The target was a DUF3168 domain-containing protein from Pseudonocardiaceae.

Target sequence: MNDSIDYARQVSQAVLDRLGDLSPPWQVLAVEEHVETAAPPPGLTMPNSLLVTIGGGDGSVQVYFSLDVPVDEATVATAGQIQDHAIEESVGAALPPCPGHRHPLSARLIDGVANWVCPHDATYHREPILPPD

Starting minibinder: MTPEELAATMPDREVPENILFWRRVVDTARYAIRQGPTEELREILREAEEKFAAHRAVFFRRRR

Computed backbone of the complex, before any changes:
Amino acid sequence: MNDSIDYARQVSQAVLDRLGDLSPPWQVLAVEEHVETAAPPPGLTMPNSLLVTIGGGDGSVQVYFSLDVPVDEATVATAGQIQDHAIEESVGAALPPCPGHRHPLSARLIDGVANWVCPHDATYHREPILPPD
Amino acid sequence: MTPEELAATMPDREVPENILFWRRVVDTARYAIRQGPTEELREILREAEEKFAAHRAVFFRRRR
């Protein structure tokens, strides 16, 4: 439990750091157990999750961090959620920017490792979302 | 169903929770498809993508 909370916080903070200096700055405000009240579609088993609350000056947003899946899968999903909110709040800015391009990087798995990649050509640019141990 | 029609069937206070829920369904279905694709899973994914996009469009329209 504590290790998963610490990891979800670490992932979220790493994503925020990579997005750069948002105005106002965003912070991880809370990581807590996620209580889901809606039933999943029949035929699909939903993993447990944590709820990550991220706040900037005008309010907060919530994203999930999946449990019971490989951690790099959870990282990609959480990174994409934070990115979506950041792009929307910045009225479509390319966050994080793909070097030399006008579009953002995408969160993807590369050989099972969570990366920010150029969506058009992953060999052009890729970087791990978290530093390797 | 259009984003406006879907939003009209849901309470305003639950729109952020619906974004979270359908995003989880989308990601879970994609993961399950990578493990073993079936037509049932692809249909689940398609519907979830539509619902996620609809709720997201309503949510961000109301914030602006």

Nothing was measured in a lab: every structure and outcome here was a computed prediction.

## Candidate 1

With Arg24Lys/Glu47Thr, predicted affinity was neither gained nor lost, and the parent sequence stayed. On binder helix 2, lysine preserved the arginine's salt bridge to target Glu36 and hydrogen bond to the Pro47 backbone. Position 47, on helix 3, made no lasting contact.

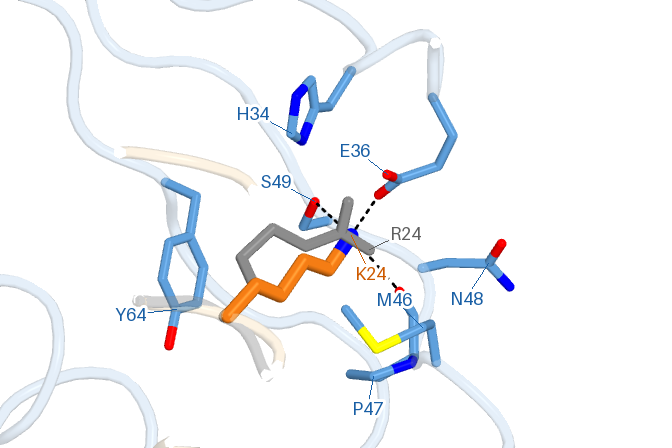
Arg24Lys, old side chain gray and new orange, with target residues including Glu36, Pro47 and Ser49 in blue. Here and below, any dashes link polar atoms that lie close in one sampled model; the text follows the consensus of the predictions, so the two can differ.

## Candidate 2

For Phe21Met, the computed binding call was unchanged, and the edit was dropped. The ring had rested against target Glu36, Ala38, Ala39 and Pro40; methionine reached only Ala38, suggesting that the broader coverage was dispensable.

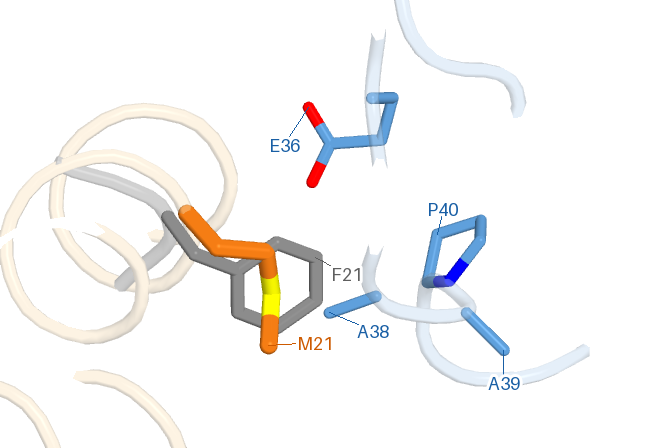
Phe21Met beside target Glu36, Ala38, Ala39 and Pro40.

## Candidate 3

Model output for Ala29Trp/Tyr31Trp indicated impaired binding. The alanine had touched target Leu44, and the tyrosine Val69, Pro70 and Glu73. Two bulky indoles may have crowded helix 2, but the variant could not be placed reliably.

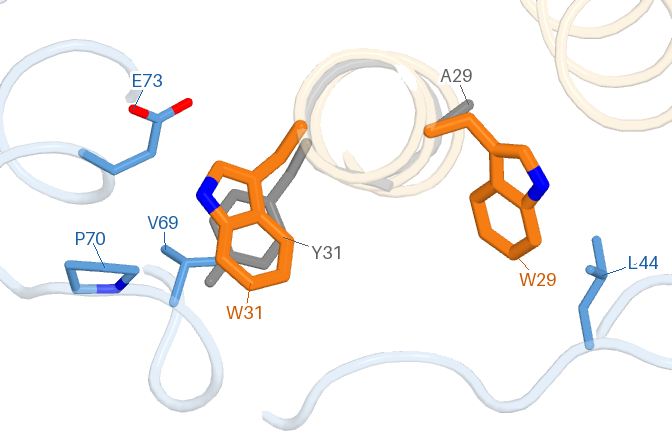
Ala29Trp/Tyr31Trp with target Leu44, Val69, Pro70 and Glu73.

## Candidate 4

As a result of Pro11Ser, predicted affinity rose, and this became the parent sequence. Neither residue in this binder loop steadily touched the target, so the contacts left the gain unexplained.

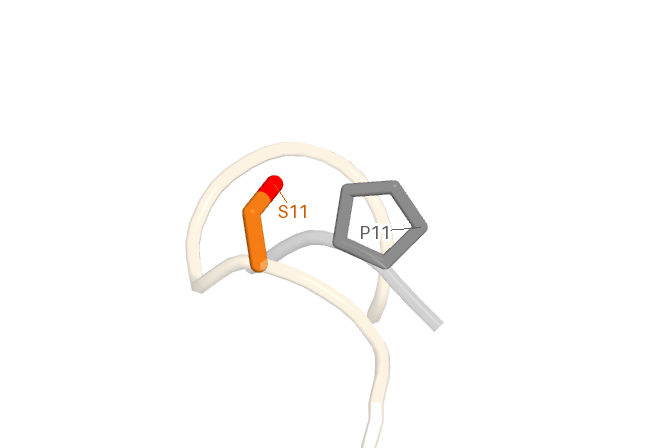
Pro11Ser, with no target residue near enough to draw.

## Candidate 5

Leu20Ser/Ala32Asn/Arg63Lys was predicted to weaken binding. Binder position 20 traded packing against target Val63 and Tyr64 for hydrogen bonds to His85 and the Gln62 backbone. Position 32 stayed peripheral and Lys63 kept the salt bridge to target Glu89, making the lost hydrophobic contact the likeliest cause.

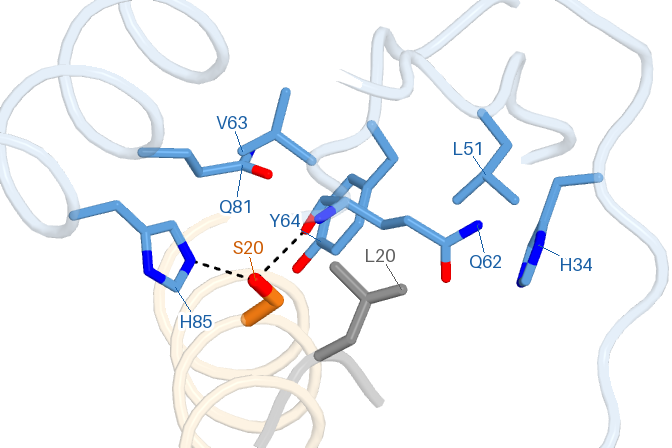
Leu20Ser among target Gln62, Val63, Tyr64 and His85.

## Candidate 6

For Phe21Met/Arg23Ile/Asp27Arg, the model returned severely impaired binding, with no trustworthy placement. Binder Arg23 had paired with target Asp84, and binder Asp27 had hydrogen-bonded to target Tyr64. Since Phe21Met alone had been tolerated, suspicion fell on removing one charge and reversing the other.

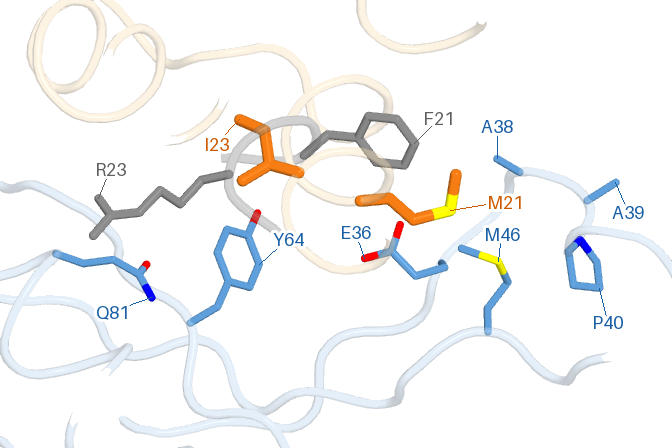
Phe21Met/Arg23Ile near target Glu36, Ala38, Tyr64 and Gln81.

## Candidate 7

Leu20Met/Ala32Arg brought a gain in predicted affinity and was carried forward. Methionine retained the leucine's contacts with target Val63 and Tyr64 and also reached Leu51, while Arg32 only grazed the target. A longer, flexible hydrophobic chain plausibly fitted this strand surface better, though neither edit was tested alone.

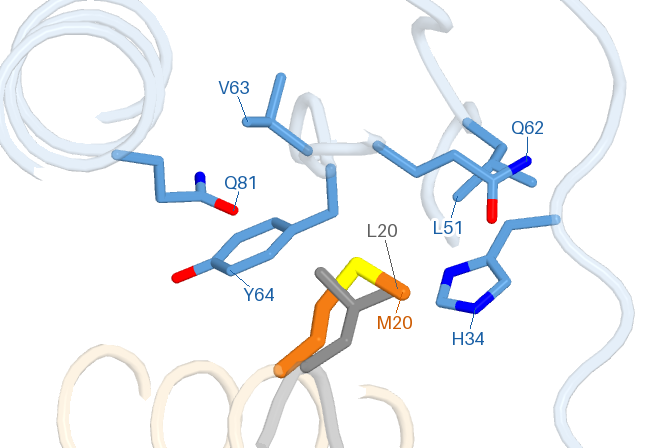
Leu20Met against target Leu51, Val63 and Tyr64.

## Candidate 8

For Ile19Phe/Arg24Lys, the computed binding call improved, giving a new parent sequence. Phe19 met target His85, which isoleucine had not engaged, and Lys24 kept its bonds to target Glu36 and Ser49 while adding the Pro47 backbone. On helix 3, binder Arg56 gained a salt bridge to target Asp84 as binder Arg23 lost its own. Lysine's neutral showing in candidate 1 pointed tentatively to the new ring.

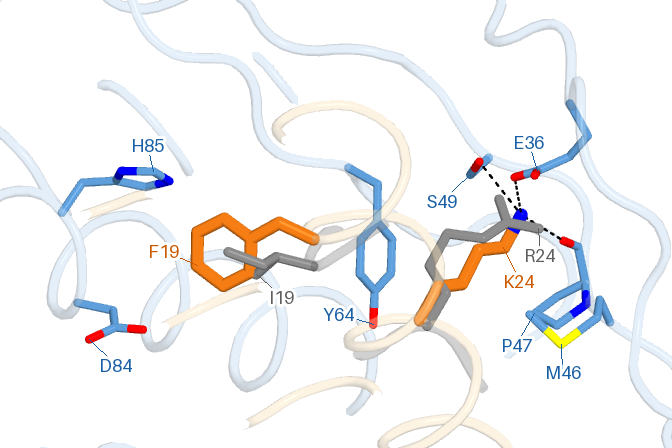
Ile19Phe/Arg24Lys with target Glu36, Pro47, Ser49 and His85.

## Candidate 9

Modelling Thr28Leu/Arg56Tyr gave greatly impaired binding. Leucine touched target Leu44, Met46 and Pro47 as threonine had, but binder Lys24 lost hold of Pro47. Tyrosine replaced salt bridges to target Asp84 and Glu88 with packing and hydrogen bonds. Either crowding at the target loop or lost charge pairing could have been responsible.

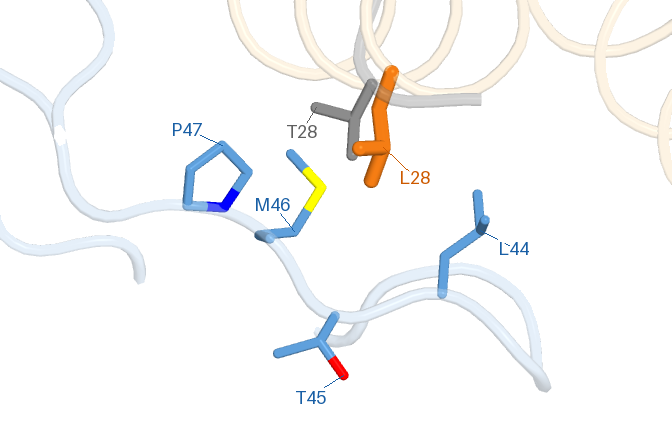
Thr28Leu beside target Leu44, Thr45, Met46 and Pro47.

## Candidate 10

With Phe21Gln/Arg56Ala, predicted affinity fell sharply. The edits put a polar group where phenylalanine had met target Glu36 and Ala38, and removed the charge facing Asp84 and Glu88. No dependable complex emerged to distinguish these effects.

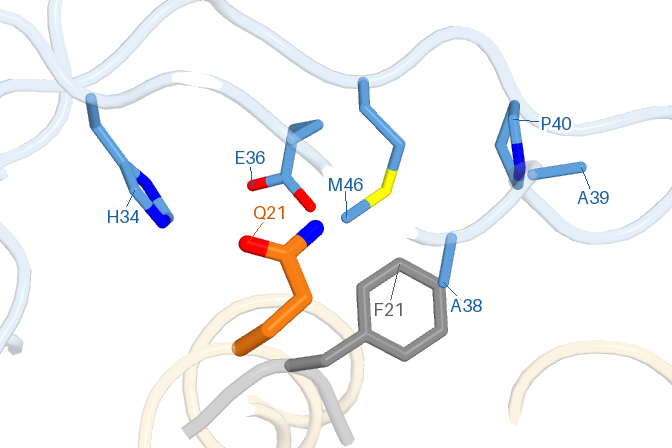
Phe21Gln laid onto the parent's pose, near target Glu36 and Ala38.

## Candidate 11

Glu47Thr left the computed binding call unchanged and was not kept. This binder position again had no stable partner, and the loss of binder Arg63's salt bridge to target Glu89 carried no evident cost.

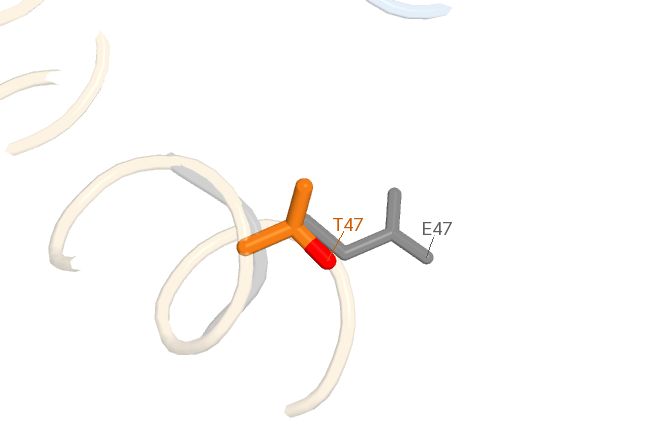
Glu47Thr, with no target residue within drawing range.

## Candidate 12

Model output for Phe52Gln/Arg56Val showed much poorer binding. Phenylalanine had only brushed target Asp84, whereas arginine had bridged Asp84 and Glu88; neither replacement held a contact. All three candidates lacking binder Arg56 had now fallen steeply, suggesting that this acidic patch favored a positive charge, although each carried a second edit.

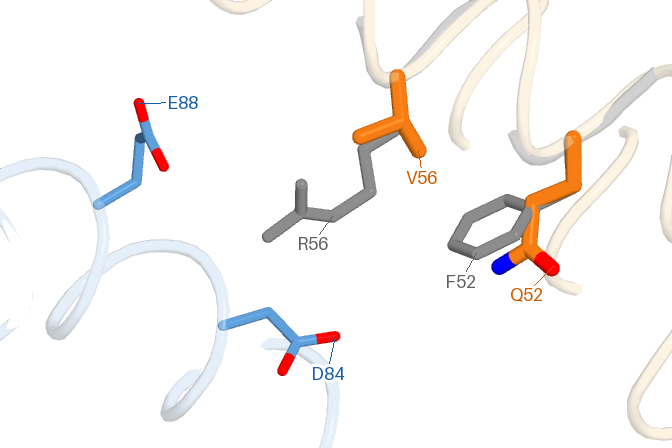
Phe52Gln/Arg56Val opposite target Asp84 and Glu88.

## Candidate 13

As a result of Phe21Met/Phe52Tyr/Phe59Tyr, predicted affinity increased, and all three entered the parent sequence. Tyr52 hydrogen-bonded to target Asp84, Tyr59 stayed against target His85, and Met21 lay along target Ala38 to Pro40. The hydroxyl at 52 offered an attractive explanation, but it was not isolated, and binder Glu17 also gained a hydrogen bond to target Thr37.

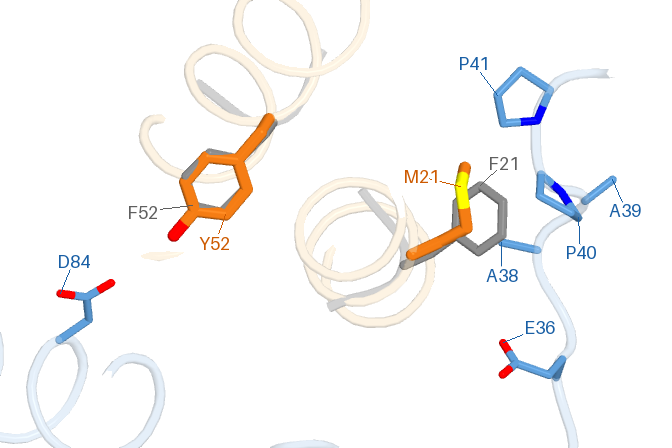
Phe21Met/Phe52Tyr with target Ala38, Ala39, Pro40 and Asp84.

## Candidate 14

Asp27Glu/Ile44Phe was predicted to bind more weakly than the parent sequence. Glutamate, one methylene longer, lost the aspartate's hydrogen bond and packing with target Tyr64, suggesting that reach mattered. Binder position 44 also shifted, from target Gly43 and Leu44 to Pro41 and Leu44, and may have contributed.

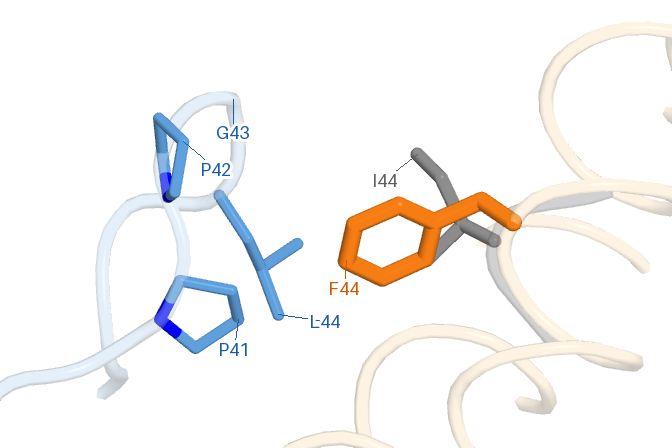
Ile44Phe near target Pro41, Gly43 and Leu44.

## Candidate 15

For Thr28Ile/Arg34Leu/Phe60Gln, the model reported impaired binding. Ile28 lost the threonine's contacts with target Leu44, Met46 and Pro47. Leu34 exchanged a salt bridge to target Glu73 for contact with Leu109, and Gln60 kept target Glu88 but lost His85. Any of these losses could have mattered.

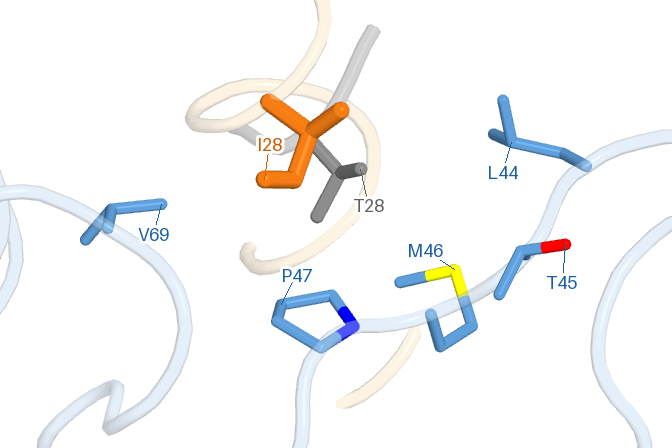
Thr28Ile with target Leu44, Met46, Pro47 and Val69.

## Candidate 16

Met20Pro/Tyr52Leu caused a large loss of predicted affinity. Methionine had nestled among target His34, Leu51, Gln62, Val63 and Tyr64; proline merely skimmed Tyr64 and, lacking a backbone NH, may have strained helix 2. Leu52 could not replace the hydrogen bond to target Asp84, and binder Lys24 lost its salt bridge to target Glu36.

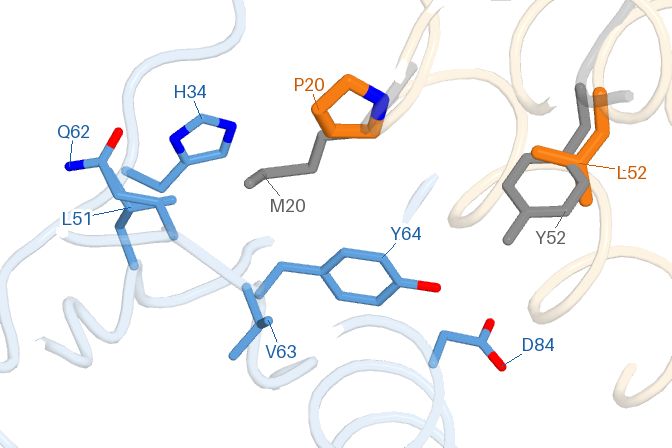
Met20Pro/Tyr52Leu with target Leu51, Val63, Tyr64 and Asp84.

## Candidate 17

For Glu17Asp/Phe19Val, the computed binding call was weaker. Aspartate preserved the hydrogen bond to target Thr37, while valine gave up the ring's faint touch on His85, and binder Arg56 stopped packing against target Glu88. These small changes only partly explained the result.

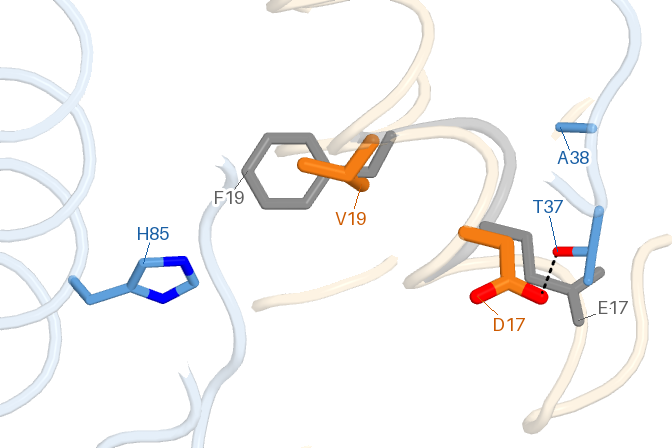
Glu17Asp/Phe19Val near target Thr37, Ala38 and His85.

## Candidate 18

Modelling Asn18Gln/Phe19Ile/Lys24Leu gave severely impaired binding. Binder positions 18 and 19 had been marginal contacts and gained nothing. Leu24 still lay against target Met46, Pro47 and Tyr64, but could not make lysine's bonds to Glu36, Ser49 and the Pro47 backbone, probably the main loss.

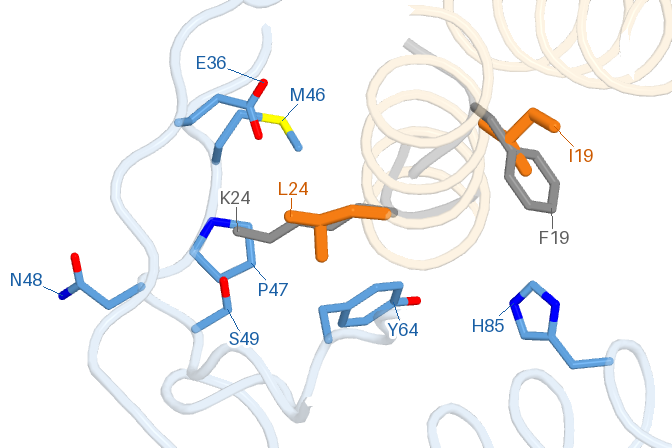
Phe19Ile/Lys24Leu with target Glu36, Pro47, Ser49 and His85.

## The resulting design

Candidate 13 was the best overall, with far better predicted binding than the start. It carried Pro11Ser/Ile19Phe/Leu20Met/Phe21Met/Arg24Lys/Ala32Arg/Phe52Tyr/Phe59Tyr.

Final sequence: MTPEELAATMSDREVPENFMMWRKVVDTARYRIRQGPTEELREILREAEEKYAAHRAVYFRRRR

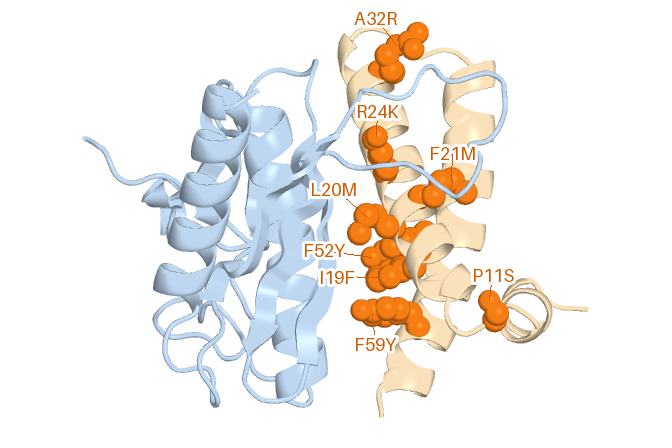
The final complex, target pale blue and binder pale orange, with side chains changed from the start as orange spheres.

On binder helix 2, the predictions favored a flexible hydrophobic residue at 20 against target Leu51, Val63 and Tyr64, and lysine or arginine at 24 to pair with target Glu36. Around these, they favored phenylalanine at 19, methionine or phenylalanine at 21, a short aspartate at 27 for target Tyr64, and a compact threonine at 28 beside target Met46.

On helix 3, they favored arginine at 56 and tyrosine at 52 facing the target's acidic Asp84 and Glu88, with aromatic rings at 59 and 60 against target His85.

Predicted losses accompanied serine or proline at binder position 20, larger side chains at 27 to 29, and removal of positive charge at 23, 24, 34 or 56. Because these edits came in combinations, the preferences at individual positions remained inferences.